# Binder substitutions against a Nocardioides PASTA domain-containing protein

A site made mostly of loops poses an awkward chemical problem. This one, on a PASTA domain-containing protein from Nocardioides, offered serines, threonines, small nonpolar side chains and a few charges. Any polar group that a binder covers there gives up water and needs a new partner.

Target sequence: MDPAPSASPSSSPSSSPSSSLPAGAAVTHAVADLAASLGVDPDTVEVVAVEGVTWRDGSRGCAEPEMAYTQAVVEGSRITLRVGSRTYAYHAGTSGRPTRCDHPTQ

Starting minibinder, 88 residues: GNKKRKLKIGYRSINQVIDDIIAVLGISGEELYALVDAIERNPGTPEFEREFERLTRLVKEVLRKEDFEESSLEFLERYRRRVLEKNQ

Predicted starting complex, target first:
Amino acid sequence: MDPAPSASPSSSPSSSPSSSLPAGAAVTHAVADLAASLGVDPDTVEVVAVEGVTWRDGSRGCAEPEMAYTQAVVEGSRITLRVGSRTYAYHAGTSGRPTRCDHPTQ
Amino acid sequence: GNKKRKLKIGYRSINQVIDDIIAVLGISGEELYALVDAIERNPGTPEFEREFERLTRLVKEVLRKEDFEESSLEFLERYRRRVLEKNQ
Repeated sequence: MDPAPSASPSSSPSSSPSSSLPAGAAVTHAVADLAASLGVDPDTVEVVAVEGVTWRDGSRGCAEPEMAYTQAVVEGSRITLRVGSRTYAYHAGTSGRPTRCDHPTQ
Repeated sequence: GNKKRKLKIGYRSINQVIDDIIAVLGISGEELYALVDAIERNPGTPEFEREFERLTRLVKEVLRKEDFEESSLEFLERYRRRVLEKNQ
């Protein structure tokens, strides 16, 4: 019994698969990670921006002191989140799983 | 000097490893996601062992191509143990 007929194109304005799965999944992962890190409800996390970025090397724009990285270019994205008055950056490579980056170097 | 000093990559996540393999070797992300998924979903099985061995070979090729120390593989032993412990 189900409102979702298997091939019906009549799905209404609430059909939201328009955002591709990879982008939505990465943002959802970043939101969940930040919320857990701060001890807040994920609903309090605002997504400010999602940007495609070409990272210069394997650090994905988040190089740590004294660490070495491959020098190959990495395609990825930057996700900017906000909680209250503070913003947080998440950097993802081609794997699509973002990592929080508190001190961006790109 | 003329001697090149090899550096060690301080891998901290499997995602960093995956990204390097894609960027350096050009292997598709889809193939690598399937490989890692097989590892994480099948701990302690022959499939796990095969796919982990394949992952190790890919990382060795990255290290060789980019001239990093093989000690960079130490992360993979920690990752292996973490996966096995998670599914005890």

All structures and outcomes came from comparing computed models, and none was measured. Each step made substitutions in the best binder so far, called the reference, which at first was the starting design.

## 1. Position 20

Binder Asp20, on helix 1, was changed to Ala. The aspartate had rested against target Thr70 and hydrogen-bonded to it. The substitution was a large setback for predicted binding. The variant could not be placed reliably on the target, probably because a methyl group cannot replace the carboxylate as a hydrogen-bond acceptor.

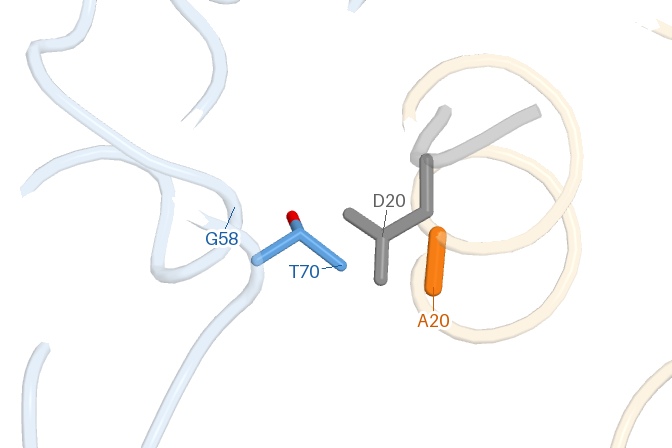
Asp20 to Ala is shown with the old side chain gray, the new one orange, and target Gly58 and Thr70 blue. Throughout, dashed lines are the polar contacts of just the one model drawn; the discussion ignores those that don't recur across predictions.

## 2. Position 24

Val24, another helix 1 residue lying against target Thr70, became Glu. This made the design bind worse in the prediction, with no dependable pose. A charge may be costly where a compact nonpolar group had met the threonine.

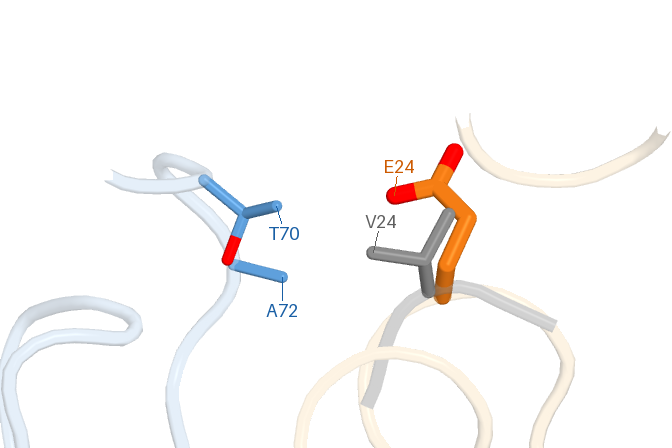
Val24 to Glu, overlaid on the earlier pose, near target Thr70 and Ala72.

## 3. Position 33

Tyr33 to Phe altered a helix 2 residue that touched target Ser95 and hydrogen-bonded to the target backbone at Thr94 and Ser95. The variant roughly kept its predicted affinity and was not adopted. Phe33 lay against target Ser19, Ser20, Leu21 and Ser95. Binder Lys8 and Gly10 gained backbone hydrogen bonds with target Ala68, and binder Ser13 bonded to target Thr99, perhaps offsetting the lost hydroxyl.

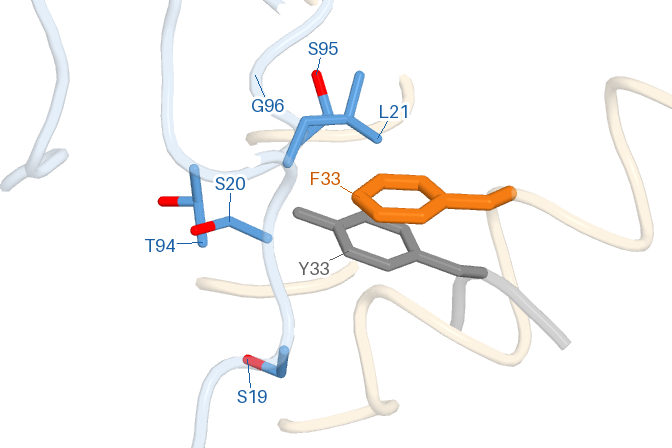
Tyr33 to Phe among target Ser19, Ser20, Leu21, Thr94 and Ser95.

## 4. Positions 7, 16 and 20

Leu7 to Lys and Gln16 to Asp accompanied Asp20 to Ala. Loop residue Leu7 had touched target Ala68, Gln16 on helix 1 had grazed target Gly58, Arg60 and Tyr69, and Asp20 had bonded to target Thr70. The variant was predicted to bind far less tightly than the reference. Its placement was uncertain, and the loss of Asp20 could have sufficed to explain the result.

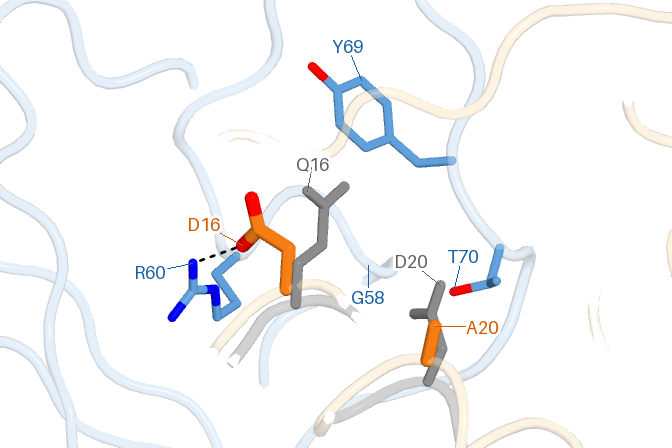
Gln16 to Asp and Asp20 to Ala near target Gly58, Arg60, Tyr69 and Thr70.

## 5. Position 9

Ile9, a loop residue in light contact with target Ala68 and Thr70, became Met. In the model this was a setback for binding, and no clear pose emerged. Such slight contacts did not explain the loss, although branched isoleucine may have steadied the loop.

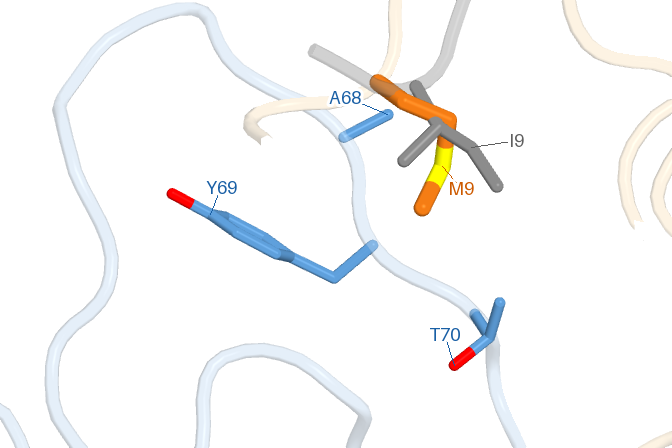
Ile9 to Met beside target Ala68, Tyr69 and Thr70.

## 6. Positions 22, 23 and 66

This step combined Ile22 to Met, Ala23 to Leu and Glu66 to Leu. On helix 1, Ile22 had met target Thr94 and Ala23 had skimmed target Ala72, Val73 and Val74. Glu66, on helix 3, had brushed target Thr70 and Gln71. Computed binding was about the same, so the reference stayed.

Met22 reached target Thr94 and Ser95, Leu23 met target Ala72, and Leu66 met target Thr70. Binder Lys8 and Ser13 gained hydrogen bonds to target Ala68 and Thr99, respectively, while binder Asp20 lost its packing against target Thr70. Gains and losses may have cancelled.

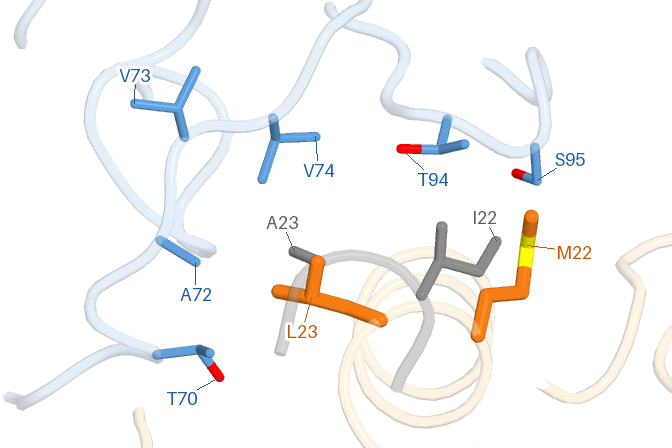
Ala23 to Leu and Ile22 to Met near target Ala72, Val73, Val74, Thr94 and Ser95.

## 7. Position 9

Ile9, at the fringe of target Ala68 and Thr70, was next changed to Lys. The variant lost much of its predicted affinity and had no trustworthy pose. Since lysine fared worse than methionine, charge seemed to add a penalty beyond the change of shape.

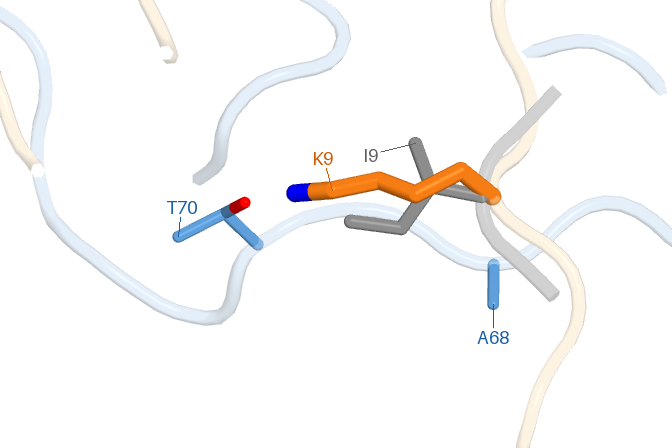
Ile9 to Lys beside target Ala68 and Thr70.

## 8. Positions 15, 16 and 20

Helix 1 received Asn15 to Asp, Gln16 to Asp and Asp20 to Ala. Asn15 had leaned on target Arg97, Gln16 had lightly touched target Arg60 and its surroundings, and Asp20 had bonded to target Thr70. The variant was expected to bind less tightly than the reference, and its contacts could not be assigned. The loss was milder than with Asp20 to Ala alone, possibly because the new carboxylates attracted the target arginines.

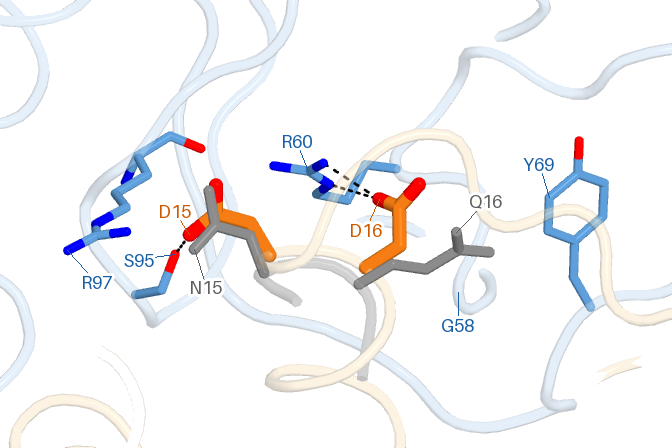
Asn15 to Asp and Gln16 to Asp near target Arg60, Tyr69, Ser95 and Arg97.

## 9. Positions 15, 18 and 66

Asn15 to Thr, Ile18 to Thr and Glu66 to Leu were made together. Asn15 had contacted target Arg97, Ile18 had covered target Ser95, and Glu66 had just reached target Thr70 and Gln71. The set was a setback for modelled binding and left the pose unresolved. Threonine's modest helix propensity may have unsettled helix 1, but no substitution was isolated.

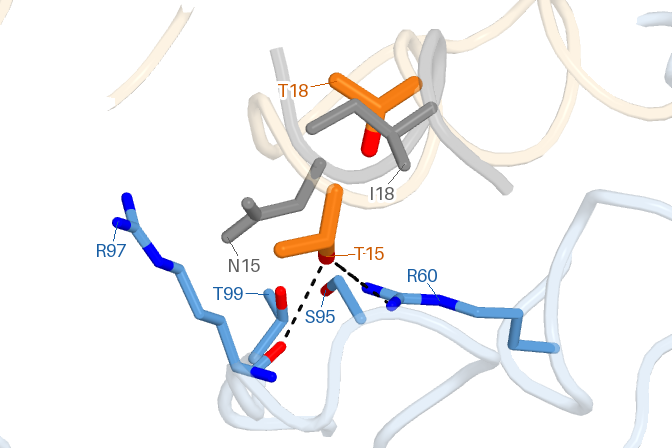
Asn15 to Thr and Ile18 to Thr near target Arg60, Ser95, Arg97 and Thr99.

## 10. Positions 9, 20 and 68

Ile9 became Tyr, Asp20 became Gln and Phe68 became Leu. All had bordered target Thr70, Ile9 only faintly, and loop residue Phe68 had also lain against target Tyr69. Together the substitutions made predicted binding worse. With no reliable pose the cause stayed open, though positions 9 and 20 had each been sensitive alone.

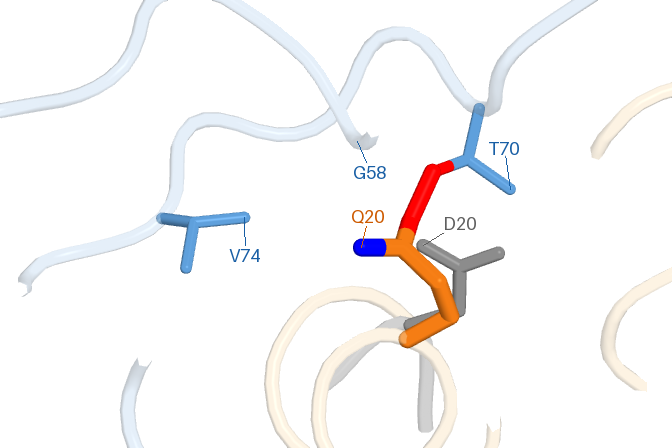
Asp20 to Gln near target Gly58, Thr70 and Val74.

## 11. Positions 19, 20 and 24

The substitutions were Asp19 to Asn, Asp20 to Asn and Val24 to Thr. Asp19 had formed a salt bridge with target Arg60, touched target Gly93, and hydrogen-bonded to the backbone and side chains of target Thr94 and Ser95. The other two had contacted target Thr70. Predicted affinity fell steeply, and no convincing complex formed. Shapes changed little, which suggested that this face of helix 1 needed its negative charge, its nonpolar valine, or both.

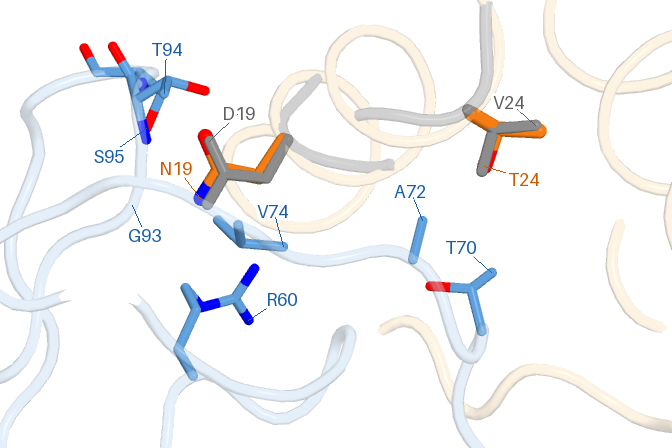
Asp19 to Asn and Val24 to Thr, overlaid on the earlier pose, near target Arg60, Thr70, Thr94 and Ser95.

## 12. Position 19

Asp19, the partner of target Arg60 and the target loop from Gly93 to Ser95, was changed alone to Arg. The variant was computed to bind far less tightly than the reference and found no settled position. A long cation would probably repel target Arg60 and could not accept the same hydrogen bonds.

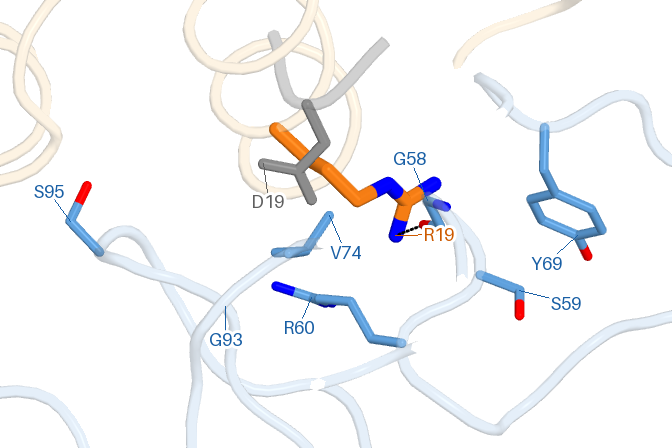
Asp19 to Arg near target Arg60, Tyr69, Gly93 and Ser95.

## 13. Position 68

Phe68, whose ring lay against target Tyr69 and Thr70, became Met. The substitution was an improvement for predicted binding, and the variant became the reference. Met68 only grazed the same residues, so the contacts did not explain the gain.

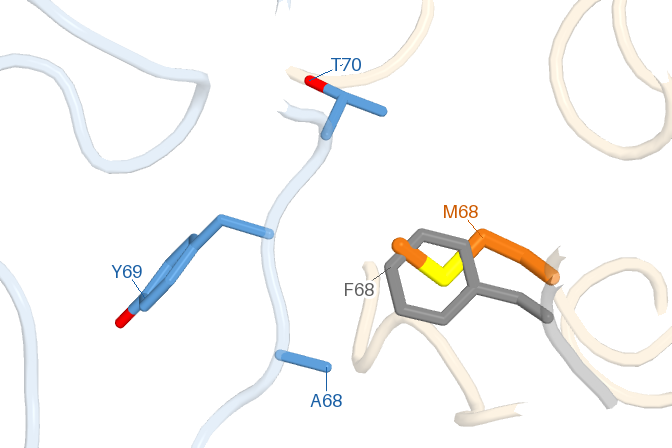
Phe68 to Met beside target Ala68, Tyr69 and Thr70.

## 14. Positions 7, 29 and 68

Leu7 to Lys and Gly29 to Phe were combined with the reversal of Met68 to Phe. Leu7 had touched target Ala68, Gly29 on helix 2 had lacked a lasting contact, and Met68 had brushed target Tyr69 and Thr70. These made the design bind far better in the prediction, and all three were carried forward.

The pose shifted. Lys7 still met target Ala68, Phe29 settled against target Ser20 and Ser95, and Phe68 spanned target Ala68, Tyr69 and Thr70. Binder Asn15 gained a hydrogen bond to target Ser95. A ring bridging two target loops was a plausible contributor, although this step could not apportion the credit.

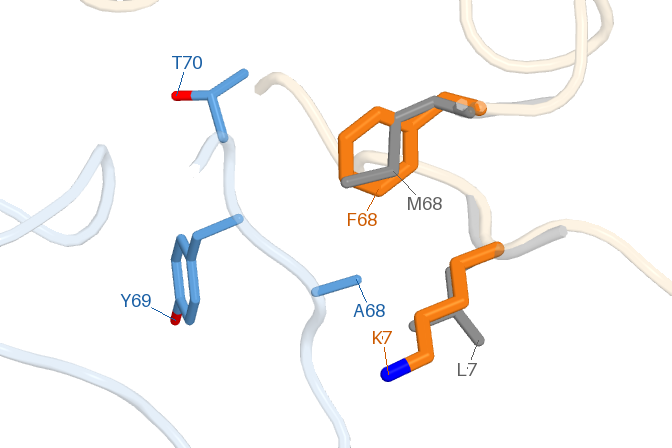
Met68 to Phe and Leu7 to Lys near target Ala68, Tyr69 and Thr70, with the old binder overlaid on the new pose.

## 15. Positions 29, 33 and 66

Next came Phe29 to Tyr, Tyr33 to Glu and Glu66 to Gln. In the new reference, Phe29 met target Ser20 and Ser95, Tyr33 only skimmed target Pro17, and Glu66 touched target Thr70 while hydrogen-bonding to the backbone of target Gln71. The variant kept about the same modelled affinity and was not adopted. Tyr29 retained target Ser95, Glu33 had no persistent partner, and Gln66 preserved the glutamate's contacts, which apparently did not require a charge.

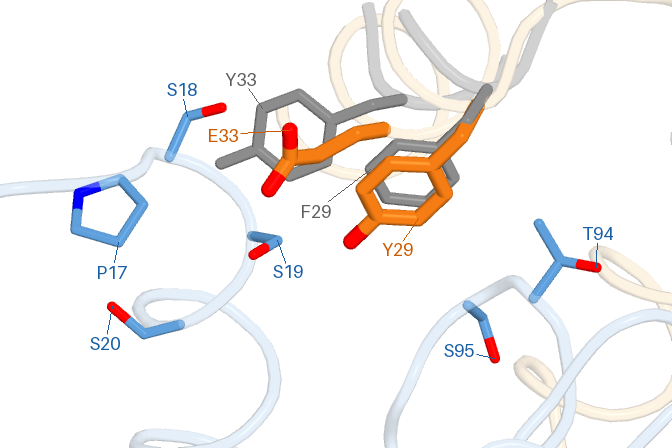
Phe29 to Tyr and Tyr33 to Glu near target Pro17, Ser20, Thr94 and Ser95.

## 16. Positions 20, 24 and 40

Asp20 to Ser and Val24 to Arg were joined by Glu40 to Arg on helix 2. Asp20 by now formed a salt bridge with target Arg60 besides bonding to target Thr70, which Val24 also touched. Glu40 had grazed target Pro17. The variant was predicted to bind far less tightly than the reference and lacked a credible pose. Removing acids and adding cations probably suited this arginine-bearing site poorly.

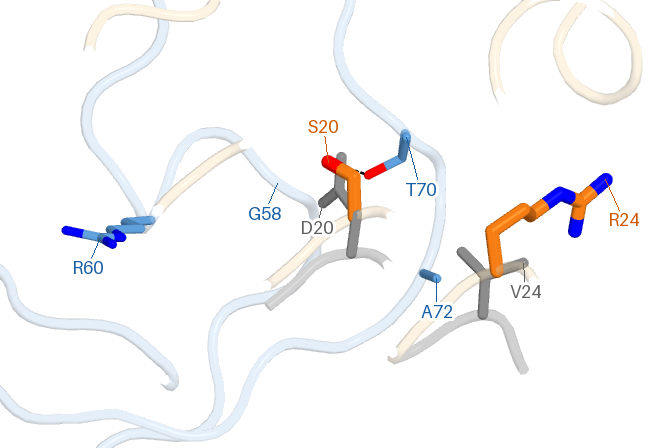
Asp20 to Ser and Val24 to Arg near target Gly58, Arg60, Thr70 and Ala72.

## 17. Positions 20, 29 and 77

Asp20 to Ala was combined with Phe29 to Tyr and Glu77 to Leu. Asp20 had linked target Arg60 and Thr70, Phe29 had met target Ser20 and Ser95, and Glu77 on helix 4 had no regular target partner. The set was a large setback for computed binding, leaving the placement uncertain. Losing Asp20 was the likeliest cause, since Tyr29 had been tolerated in step 15.

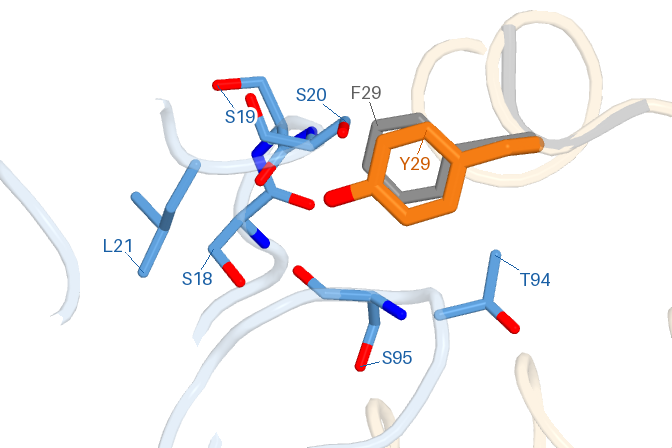
Phe29 to Tyr, overlaid on the earlier pose, near target Ser20, Leu21, Thr94 and Ser95.

## 18. Position 29

Phe29, seated against target Ser20 and Ser95, was changed alone to His. This made predicted binding far worse. The pose moved, and His29 only brushed target Thr94. Binder Tyr33 came against target Ser95, while binder Asn15 lost its hydrogen bond to that serine. The smaller, more polar ring apparently could not supply the packing that phenylalanine or tyrosine did.

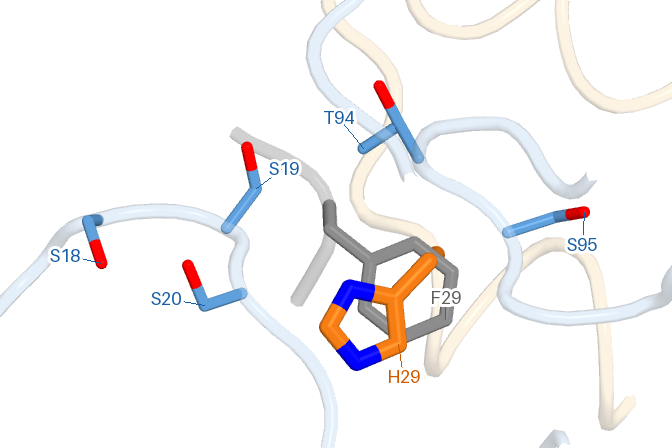
Phe29 to His near target Ser18, Ser19, Ser20, Thr94 and Ser95.

## The resulting design and what the predictions favored

The best design came from step 14. It differed from the start by Leu7 to Lys and Gly29 to Phe, and was predicted to bind far better, with a confidently modelled interface.

Final sequence: GNKKRKKKIGYRSINQVIDDIIAVLGISFEELYALVDAIERNPGTPEFEREFERLTRLVKEVLRKEDFEESSLEFLERYRRRVLEKNQ

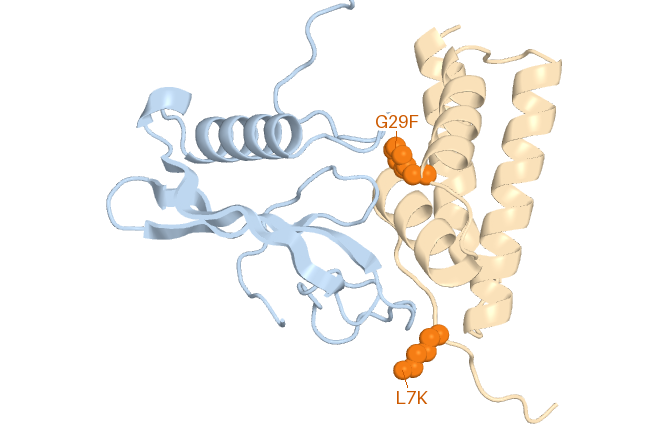
The whole final complex, with the target pale blue, the binder pale orange, and side chains that differ from the start as orange spheres.

The predictions favored an acidic center on binder helix 1. Asp19 and Asp20 both paired with target Arg60, with Asp19 also hydrogen-bonding to target Thr94 and Ser95, and Asp20 to target Thr70. Nonpolar Ile18, Ile22 and Val24 on the binder covered target Ser95, Thr94 and Thr70, respectively, while binder Asn15 offered an amide to target Ser95.

Around that center, the models preferred a large aromatic ring at binder position 29, either Phe or, on the evidence of one combination, Tyr, and they preferred Ile at position 9. Position 68 accommodated Phe or Met beside target Tyr69 and Thr70. Met did better in the only direct comparison but was untested alongside Phe29. Binder positions 33 and 66 appeared more permissive.

The predictions argued against removing either central aspartate, placing a charge at binder position 9 or 24, or putting histidine at position 29.